# Reading a nanobody's grip on an RloB family protein, one design at a time

The surface covered here is a greasy groove between helices, with polar and charged residues along its rim. It belongs to an RloB family protein from *Ruminobacter* (the sequence may be just one domain), and the binder is a nanobody, a single antibody domain. Everything below about structure or binding is computed; nothing has been measured at the bench.

Target sequence: MYSFNTITSVPCFEYWFLLHFEYTTKSFHSASAVISDLKKHIPAYSKNNMRIFDTLNARLQIAIQNAEKANESAQKAGTDNPSTKVVDLVNYLLNLKK

Starting binder sequence: QVQLQESGGGLVQPGGSLRLSCTASESDSIIDVMGWYRQISGKERELVARILFLTDRIDYSDSVKGRFTITRDNTKNTVYLQMNSLKRGDTAVYYCNARDLLSPGGADIWGQGTQVTVSS

A model of the two together, with the target as the first chain:
Amino acid sequence: MYSFNTITSVPCFEYWFLLHFEYTTKSFHSASAVISDLKKHIPAYSKNNMRIFDTLNARLQIAIQNAEKANESAQKAGTDNPSTKVVDLVNYLLNLKK
Amino acid sequence: QVQLQESGGGLVQPGGSLRLSCTASESDSIIDVMGWYRQISGKERELVARILFLTDRIDYSDSVKGRFTITRDNTKNTVYLQMNSLKRGDTAVYYCNARDLLSPGGADIWGQGTQVTVSS
Repeated sequence: MYSFNTITSVPCFEYWFLLHFEYTTKSFHSASAVISDLKKHIPAYSKNNMRIFDTLNARLQIAIQNAEKANESAQKAGTDNPSTKVVDLVNYLLNLKK
Repeated sequence: QVQLQESGGGLVQPGGSLRLSCTASESDSIIDVMGWYRQISGKERELVARILFLTDRIDYSDSVKGRFTITRDNTKNTVYLQMNSLKRGDTAVYYCNARDLLSPGGADIWGQGTQVTVSS
């Protein structure tokens, strides 16, 4: 069973959010760089707004595809920036019986 | 840090209904799980219902399935628990619970609790 203590996103969790809107494997120098790109899609983005999940849920399958592709690219390149293991948690949750 | 504000508890007859609400304060957090636990006197706190927002999954304990419904209004950072067909065994303190996706260790955030009493 996964716990959030072992689920990481490099450079930050907003990389998982970004992959709902675009595919990118460019190296990010900071969390701020990721958030800057995310705000191009969600100009009013802030961490304290649960509305983001209403926007993200319709894009979940695209995010899974993008994250798996990005993680494979990072593995082949011998890097972890950028990558996200949130997709592993998501796949785990989707495979649980209802 | 996120604070949870609960309301809606009270005294009701068996077969009656109550609706609980829980609102998460605005803060520098990303709440990815919200739900309700309850503590029946003399017992450990147990899950009642929760929403896992990453996948829009809803879990119910077996004891409340078909009688309780959890819903959300993300524009208000609020979840609701509609409790129908209440039984004396549902008497408990009900606690709102949330998880902050960004917290190290995934620490749970708890509300103050609200008493629900089902009595004839």

Numbering runs sequentially along each chain. In the starting model, the binder's CDR2 lies along the target's Val86, Val90, Leu93 and Leu94. CDR1 and CDR3 meet around the target's Phe13, with CDR1 also reaching Phe17, Lys47 and Phe53. At the rim, the binder's framework residue Arg72 forms a salt bridge with the target's Asp54, and Asn77 hydrogen-bonds to the backbone of the target's Asn48 and Met50.

Each design below mutates the baseline, meaning the best design so far by predicted binding. Try guessing each answer before reading on.

## Thr55Phe and Gly105His

How is predicted binding affected by Thr55Phe in CDR2 together with Gly105His in CDR3? Negatively, and by a wide margin, so the baseline stays. Thr55 rests on the target's Val90, Leu93 and Leu94, while Gly105 makes a backbone hydrogen bond to Asn5. With both mutations, the model no longer places the binder reliably, so there are no new contacts to read. Phenylalanine may simply be too large for the spot threonine fills.

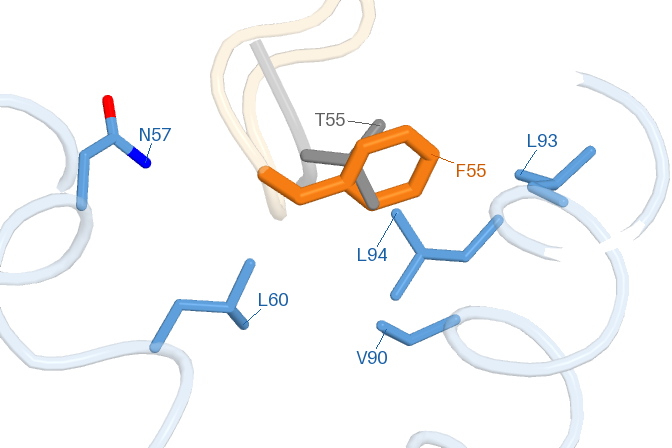
Close-up of Thr55Phe, with the old side chain in gray, the new one in orange and the target's Asn57, Leu60, Val90, Leu93 and Leu94 in blue. Here and below, any dashes link polar atoms that lie close in one sampled model; a bond that most other predictions lack is treated as absent in the text.

## Phe53Met and Thr55Ile

Do Phe53Met and Thr55Ile, both in CDR2, hurt the binder's predicted binding? No, they help, and this design becomes the baseline. Phe53 lies against the target's Met50 and Phe53; Met53 keeps only Phe53 but adds a backbone hydrogen bond to Asn57. Ile55 holds on to Leu93 and Leu94 and swaps Val90 for Leu60, while the neighboring Leu54 picks up Val90. A likely reason is that isoleucine is greasier than threonine and suits this oily patch, though the pair was tested together.

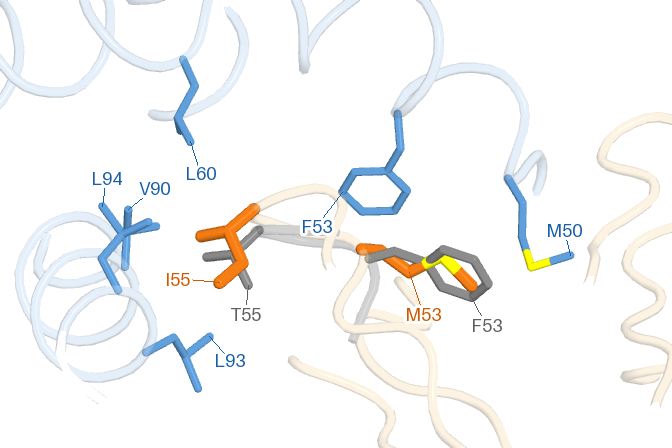
Close-up of Thr55Ile and Phe53Met, with the target's Met50, Phe53, Leu60, Val90, Leu93 and Leu94.

## Leu54Ile, Arg57Glu and Leu101Val

With Leu54Ile and Arg57Glu in CDR2 and Leu101Val in CDR3, is binding to the target tightened or loosened? Loosened, the model predicts, so the baseline stays. Leu54 sits snugly against the target's Val86, Leu89 and Val90; Ile54 makes only glancing contacts. Arg57 hydrogen-bonds to the backbone of Leu93 and Leu96, whereas Glu57 merely leans on Lys97. Val101 still touches Phe13. The lost arginine hydrogen bonds may matter, even though glutamate's charge is opposite to that of Lys97.

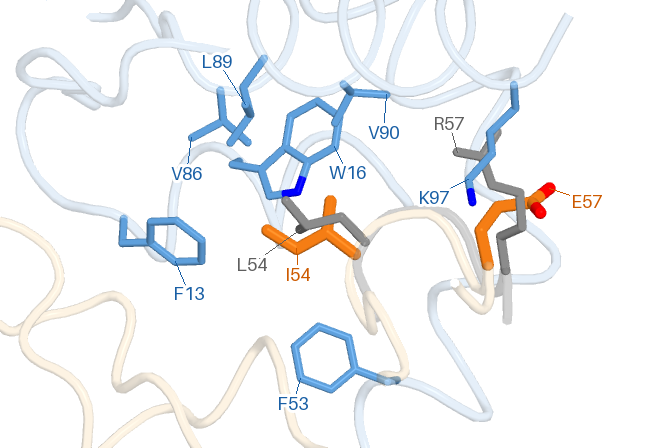
Close-up of Leu54Ile and Arg57Glu, with the target's Phe13, Trp16, Phe53, Val86, Leu89, Val90 and Lys97.

## Ile55Asp, Arg99Tyr and Leu101Arg

Is the variant with Ile55Asp in CDR2 and Arg99Tyr and Leu101Arg in CDR3 predicted to strengthen or weaken binding? Predicted to weaken it, severely; the baseline stays. Ile55 lies on the target's Leu60, Leu93 and Leu94, and Leu101 on Phe13, while Arg99 has no lasting contact. The variant's placement is too uncertain to interpret. Charged side chains at 55 and 101 would face greasy neighbors, a plausible cause of the trouble.

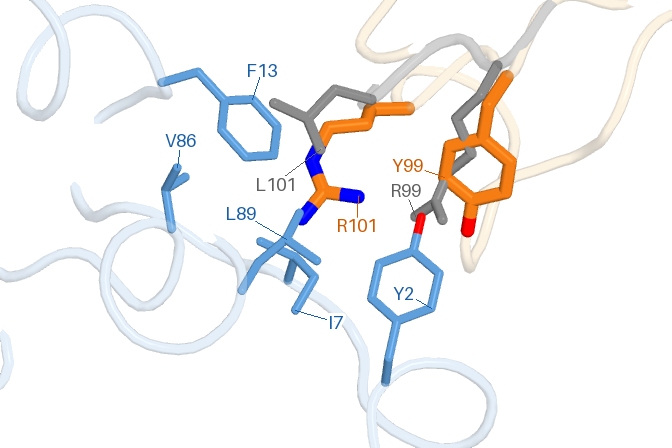
Close-up of Leu101Arg and Arg99Tyr, laid onto the earlier design's pose, with the target's Tyr2, Ile7, Phe13, Val86 and Leu89.

## Ile31Thr, Ile55Leu and Leu102Pro

Pick the right word for the predicted binding with Ile31Thr in CDR1, Ile55Leu in CDR2 and Leu102Pro in CDR3: stronger or weaker? Much weaker, and the baseline stays. Thr31 actually gains the target's Met50, where Ile31 only grazes Phe53. Leu55 trades Leu60 for Val90 and keeps Leu93 and Leu94. Pro102, however, loses both Phe13 and Lys47, which Leu102 covers. That loss of greasy contact is the likeliest culprit, though the design doesn't isolate it.

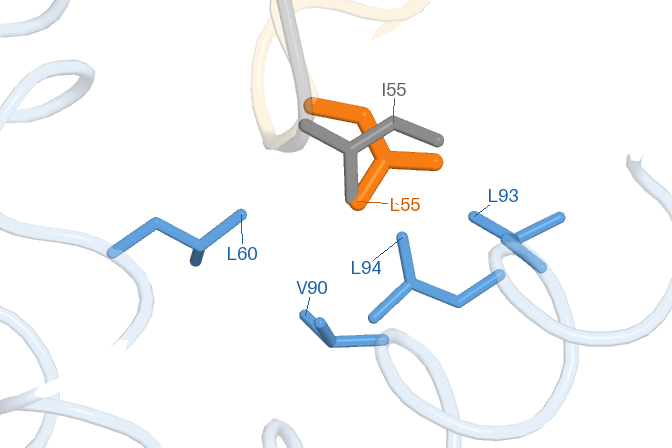
Close-up of Ile55Leu, with the target's Leu60, Val90, Leu93 and Leu94.

## Ile55Thr and Arg99Lys

How is predicted binding affected by Ile55Thr in CDR2 plus Arg99Lys in CDR3? Negatively, so the baseline stays. Thr55 still touches the target's Leu93 and Leu94 but lets go of Leu60. Lys99 only brushes Tyr2, and Arg99 was not holding anything steadily either. Threonine's smaller, more polar side chain probably suits the oily patch less well than isoleucine does.

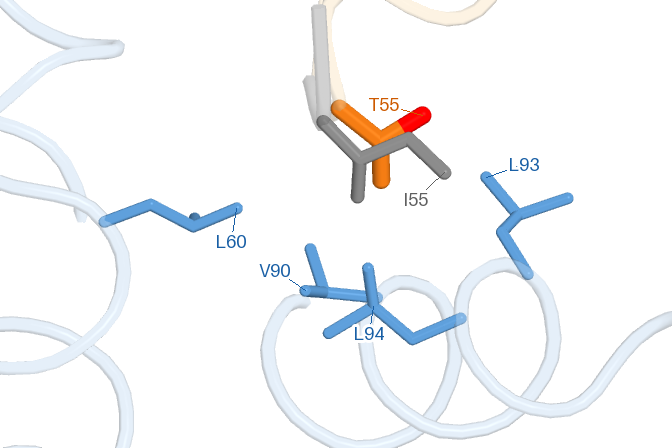
Close-up of Ile55Thr, with the target's Leu60, Val90, Leu93 and Leu94.

## Ile30His, Ile55Phe and Leu102Trp

Do Ile30His in CDR1, Ile55Phe in CDR2 and Leu102Trp in CDR3 hurt the binder's predicted binding? Yes, badly, and the baseline stays. All three original residues work at the interface: Ile30 against the target's Phe13, Phe17, Lys47 and Phe53, Ile55 against Leu60, Leu93 and Leu94, and Leu102 against Phe13 and Lys47. The new complex can't be modelled with confidence. Larger rings at 55 and 102 may crowd a fit made for aliphatic side chains.

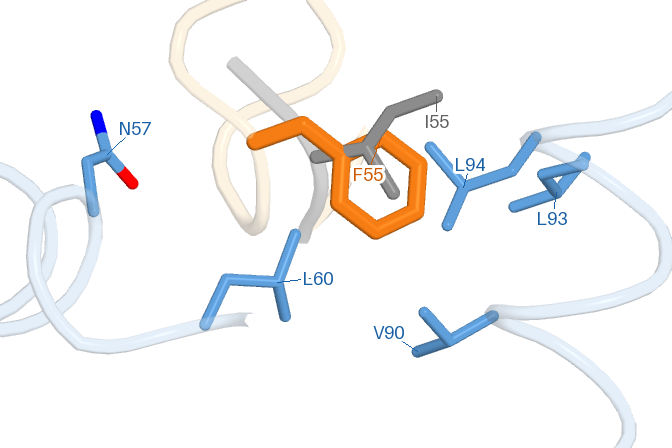
Close-up of Ile55Phe, with the target's Asn57, Leu60, Val90, Leu93 and Leu94.

## Leu54Asp and Leu102Arg

With Leu54Asp in CDR2 and Leu102Arg in CDR3, is binding to the target tightened or loosened? Loosened drastically, by prediction; the baseline stays. Leu54 covers the target's Val86, Leu89 and Val90, and Leu102 covers Phe13 and Lys47. Neither replacement can be placed dependably. Putting charge where leucines meet a greasy surface is the probable problem, and Arg102 would also sit near the like-charged Lys47.

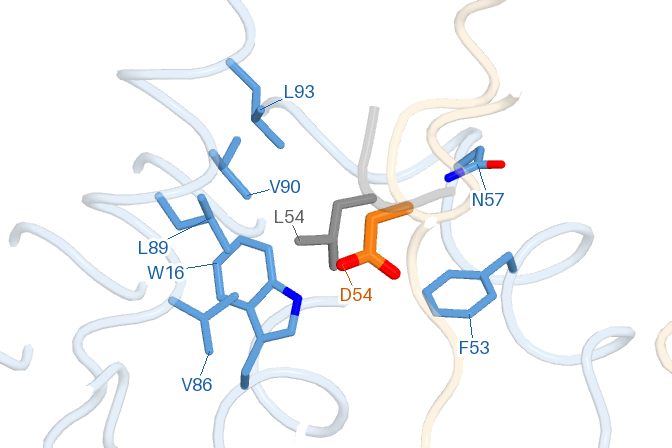
Close-up of Leu54Asp, laid onto the earlier design's pose, with the target's Trp16, Phe53, Asn57, Val86, Leu89, Val90 and Leu93.

## Asp28Ser, Leu101Gln and Leu102Phe

Is the variant with Asp28Ser in CDR1 and Leu101Gln and Leu102Phe in CDR3 predicted to strengthen or weaken binding? Predicted to weaken it; the baseline stays. Asp28 sits against the target's Lys47, and Ser28 hardly reaches it. Gln101 moves from Phe13 to Phe4. Phe102 keeps Phe13 and gains Ile7 and Val86, but gives up Lys47. Losing the negative charge beside Lys47 may outweigh the added greasy contact.

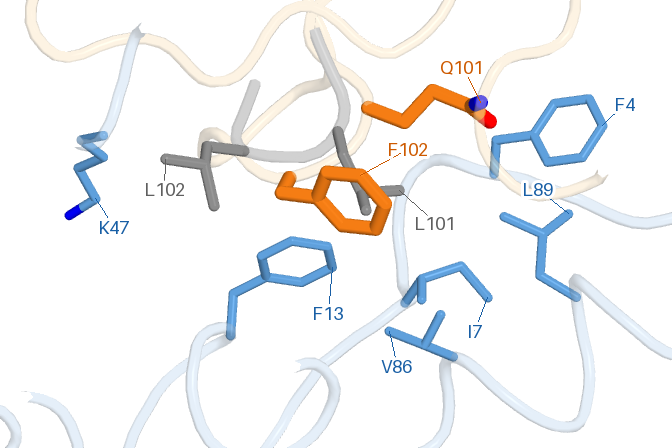
Close-up of Leu102Phe and Leu101Gln, with the target's Phe4, Ile7, Phe13, Lys47, Val86 and Leu89.

## Glu26Ser, Arg99Val and Leu101Ala

Pick the right word for the predicted binding with Glu26Ser in CDR1 and Arg99Val and Leu101Ala in CDR3: stronger or weaker? Stronger, and this design becomes the baseline. Glu26 only skims the target's Asn48, while Ser26 makes a backbone hydrogen bond to it, as Asp28 and Ser29 now do too. Val99, like Arg99, has no steady partner. Ala101 still meets Phe13 despite its small size. The closer hold on Asn48 may explain the gain, but no single mutation can claim it.

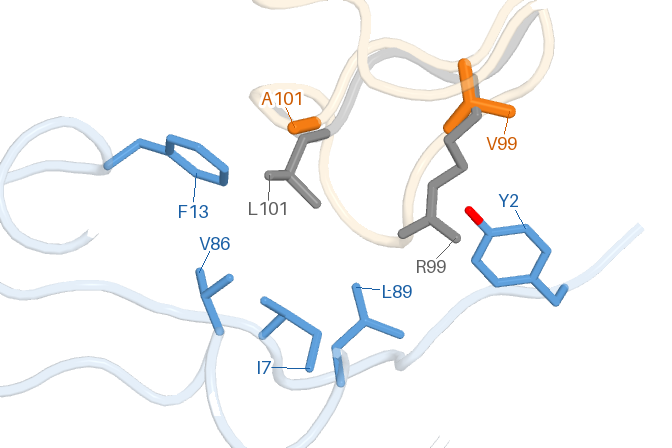
Close-up of Leu101Ala and Arg99Val, with the target's Tyr2, Ile7, Phe13, Val86 and Leu89.

## Leu52Pro and Gly106Lys

How is predicted binding affected by Leu52Pro in CDR2 and Gly106Lys in CDR3? Very negatively, so the baseline stays. This is a puzzle, because neither original residue does much at the interface: Leu52 grazes the target's Leu93, and Gly106 has no stable contact. The variant's pose is unreliable, and the contacts don't explain why.

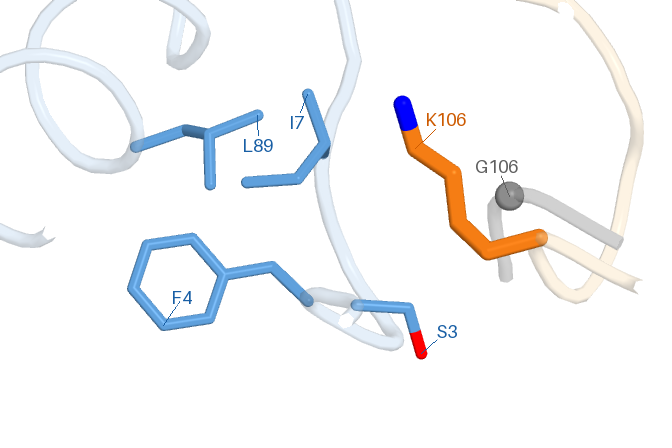
Close-up of Gly106Lys, laid onto the earlier design's pose, with the target's Ser3, Phe4, Ile7 and Leu89.

## Met53Arg and Asp108Ser

Do Met53Arg in CDR2 and Asp108Ser in CDR3 hurt the binder's predicted binding? Yes, heavily, and the baseline stays. Arg53 keeps the same neighbors as Met53, the target's Met50 and Phe53, while Ser108 loses Asp108's contact with Met1. Elsewhere, the binder's Asp28 comes away from Lys47 and Met34 from Met50. A positive charge probably sits poorly between Met50 and Phe53, even with contact retained.

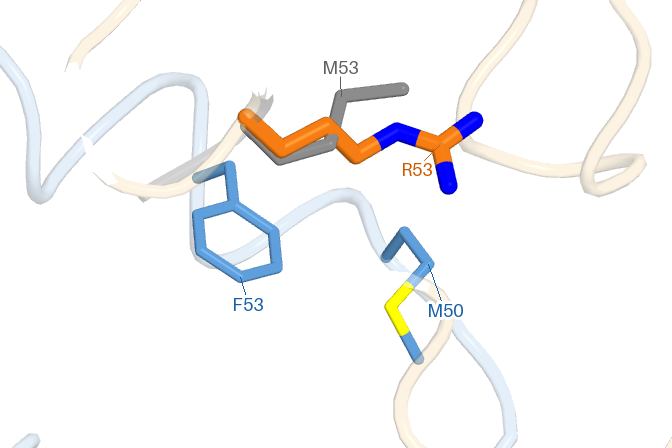
Close-up of Met53Arg, with the target's Met50 and Phe53.

## Asp28Tyr, Arg50Trp and Ile55Tyr

With Asp28Tyr in CDR1 and Arg50Trp and Ile55Tyr in CDR2, is binding to the target tightened or loosened? Loosened, by a large predicted margin; the baseline stays. Asp28 lies against the target's Lys47 and makes a backbone hydrogen bond to Asn48. Ile55 now covers Leu60, Val90, Leu93 and Leu94, and Arg50 has no firm contact. No trustworthy placement emerges for the variant. The bulk of the new aromatic rings is a reasonable suspect.

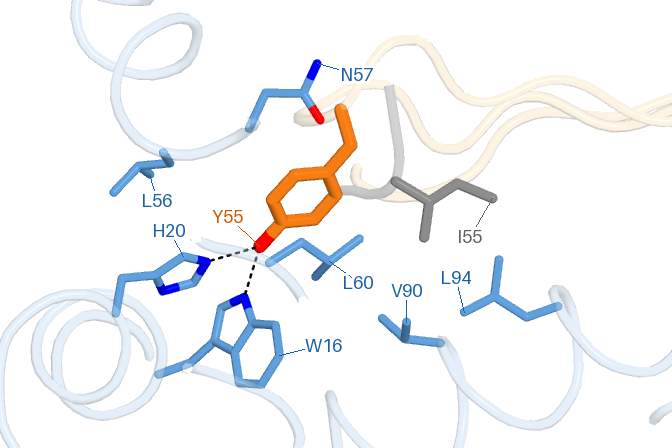
Close-up of Ile55Tyr, with the target's Trp16, His20, Leu56, Asn57, Leu60, Val90 and Leu94.

## Asp32Ile, Met53Phe and Val99Arg

Is the variant with Asp32Ile in CDR1, Met53Phe in CDR2 and Val99Arg in CDR3 predicted to strengthen or weaken binding? Predicted to strengthen it, and this design becomes the baseline. Asp32 grazes the target's Phe53; Ile32 lightly touches Phe4, Phe13, Phe53 and Leu89. Phe53 keeps Met53's neighbors, Met50 and Phe53, and Arg99 settles on Phe4. Replacing a charge with a greasy side chain at 32 plausibly helps, but the three mutations arrive together.

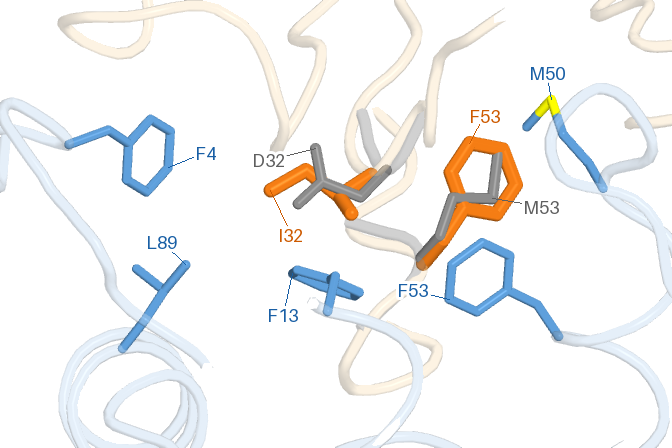
Close-up of Met53Phe and Asp32Ile, with the target's Phe4, Phe13, Met50, Phe53 and Leu89.

## Ile32Leu and Ala101Val

Pick the right word for the predicted binding with Ile32Leu in CDR1 and Ala101Val in CDR3: stronger or weaker? Weaker, so the baseline stays. Leu32 presses more firmly on the target's Phe13, and Val101 stays on Phe13 as Ala101 does. Meanwhile the binder's Leu102 lets go of Lys47. The contacts alone don't settle why this design falls behind.

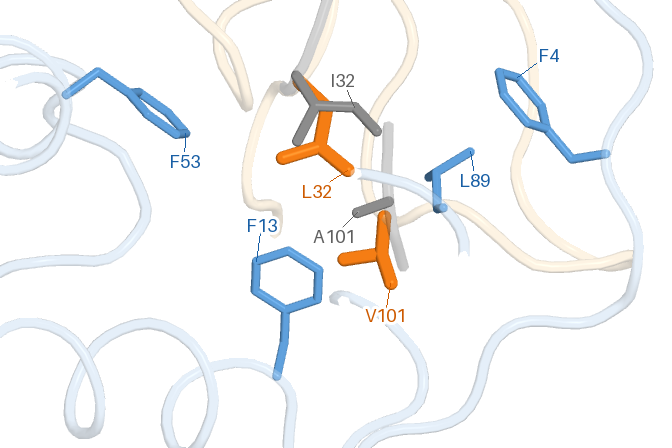
Close-up of Ile32Leu and Ala101Val, with the target's Phe4, Phe13, Phe53 and Leu89.

## Val33Ile and Asp56Val

How is predicted binding affected by Val33Ile in CDR1 and Asp56Val in CDR2? It isn't, really, and the baseline stays. Residue 33 has no steady target contact either way. Asp56 hydrogen-bonds to the target's Asn57; Val56 gives that up, stays against Asn57 and adds Phe53. The greasy contact may roughly repay the lost hydrogen bond.

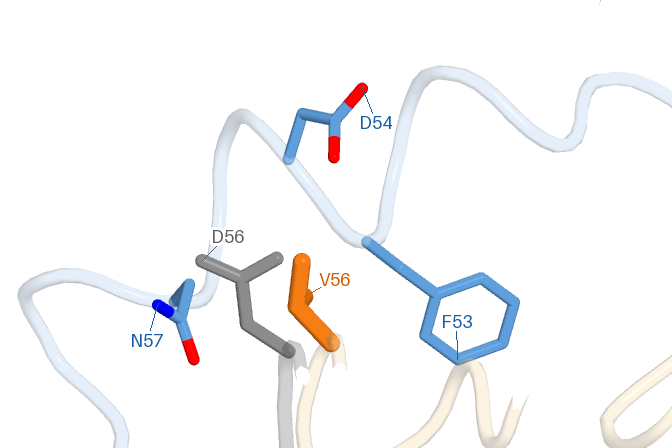
Close-up of Asp56Val, with the target's Phe53, Asp54 and Asn57.

## Asp56Asn, Arg99Lys and Gly106Tyr

Do Asp56Asn in CDR2 and Arg99Lys and Gly106Tyr in CDR3 hurt the binder's predicted binding? No, it is essentially unchanged, and the baseline stays. Asn56 still touches the target's Asn57 but loses the hydrogen bond. Lys99 drops Phe4, while Tyr106 gains Ile7 and Leu89, where Gly106 only skims Phe4. Tyr106's new greasy contacts may offset the losses.

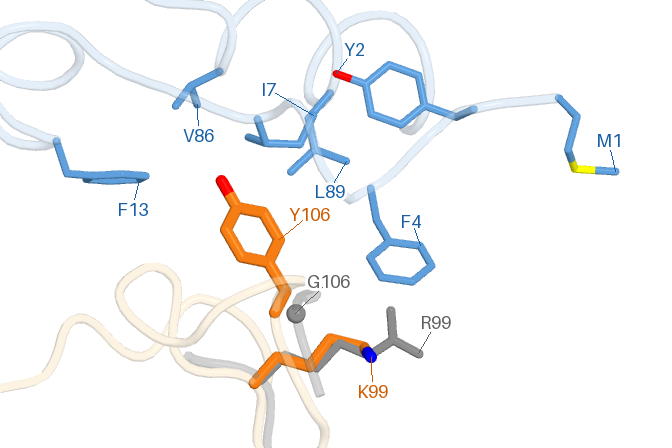
Close-up of Gly106Tyr and Arg99Lys, with the target's Met1, Tyr2, Phe4, Ile7, Phe13, Val86 and Leu89.

## Ile32Asp, Ile55Thr and Ala101Leu

With Ile32Asp in CDR1, Ile55Thr in CDR2 and Ala101Leu in CDR3, is binding to the target tightened or loosened? Loosened, the model predicts, and by a lot; the baseline stays. Thr55 keeps Ile55's neighbors, the target's Leu60, Val90, Leu93 and Leu94, and Leu101 remains on Phe13. Asp32 only grazes Leu89, losing the light touches on Phe4, Phe13 and Phe53. Returning a charge to this greasy spot is a likely contributor.

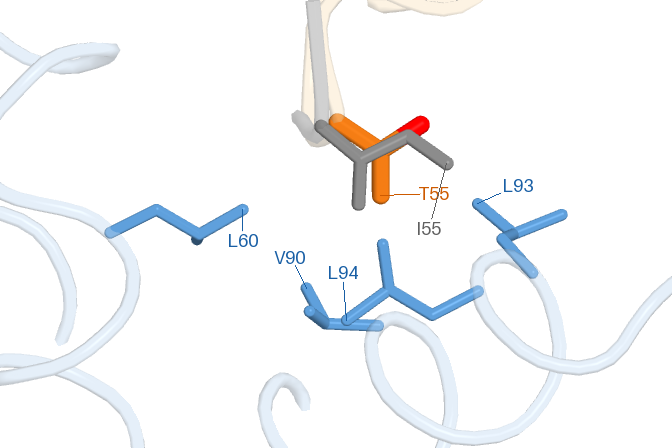
Close-up of Ile55Thr, with the target's Leu60, Val90, Leu93 and Leu94.

## The design that comes out on top

The best design overall is the one that brought in Asp32Ile, Met53Phe and Val99Arg. It is predicted to bind far better than the start, from which it differs by Glu26Ser, Asp32Ile, Thr55Ile and Leu101Ala. Positions 53 and 99 have returned to their original phenylalanine and arginine.

Final binder sequence: QVQLQESGGGLVQPGGSLRLSCTASSSDSIIIVMGWYRQISGKERELVARILFLIDRIDYSDSVKGRFTITRDNTKNTVYLQMNSLKRGDTAVYYCNARDALSPGGADIWGQGTQVTVSS

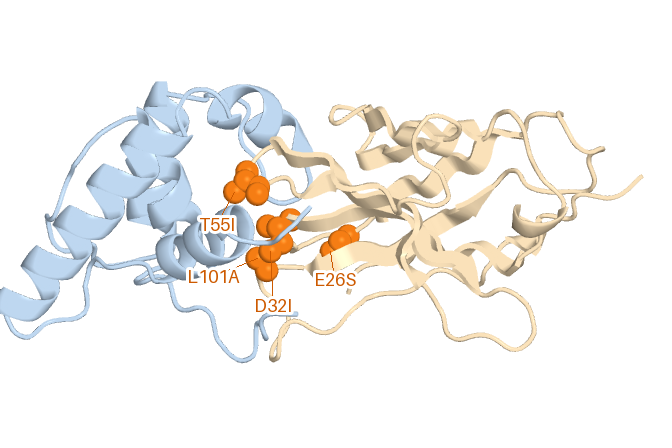
The whole final complex, with the target in pale blue, the binder in pale orange and the side chains that differ from the start as orange spheres.

## What this target wants from a binder

The predictions favor a greasy CDR2 against the target's Leu60, Val86, Leu89, Val90, Leu93 and Leu94. Position 55 does best as isoleucine: threonine is workable but weaker, and designs with leucine, aspartate or a large aromatic ring there fare much worse. Leucine is the best choice seen at 54. Position 53 accepts phenylalanine or methionine against Met50 and Phe53, but arginine appears in a badly weakened design.

Around the target's Phe13, isoleucine at 30 and leucine at 102 belong to every successful design, and replacing them always coincides with a loss. Small alanine suits 101, and isoleucine looks best at 32. At the rim, aspartate at 28 pairs sensibly with Lys47, and arginine at 57 holds the backbone near the end of the last helix. Positions 56 and 99 look more forgiving.

What to avoid is charge facing the greasy groove, oversized rings at 55, and proline at 52 or 102. Most mutations were tested in company, so these are leanings drawn from predictions, not separate verdicts on each residue.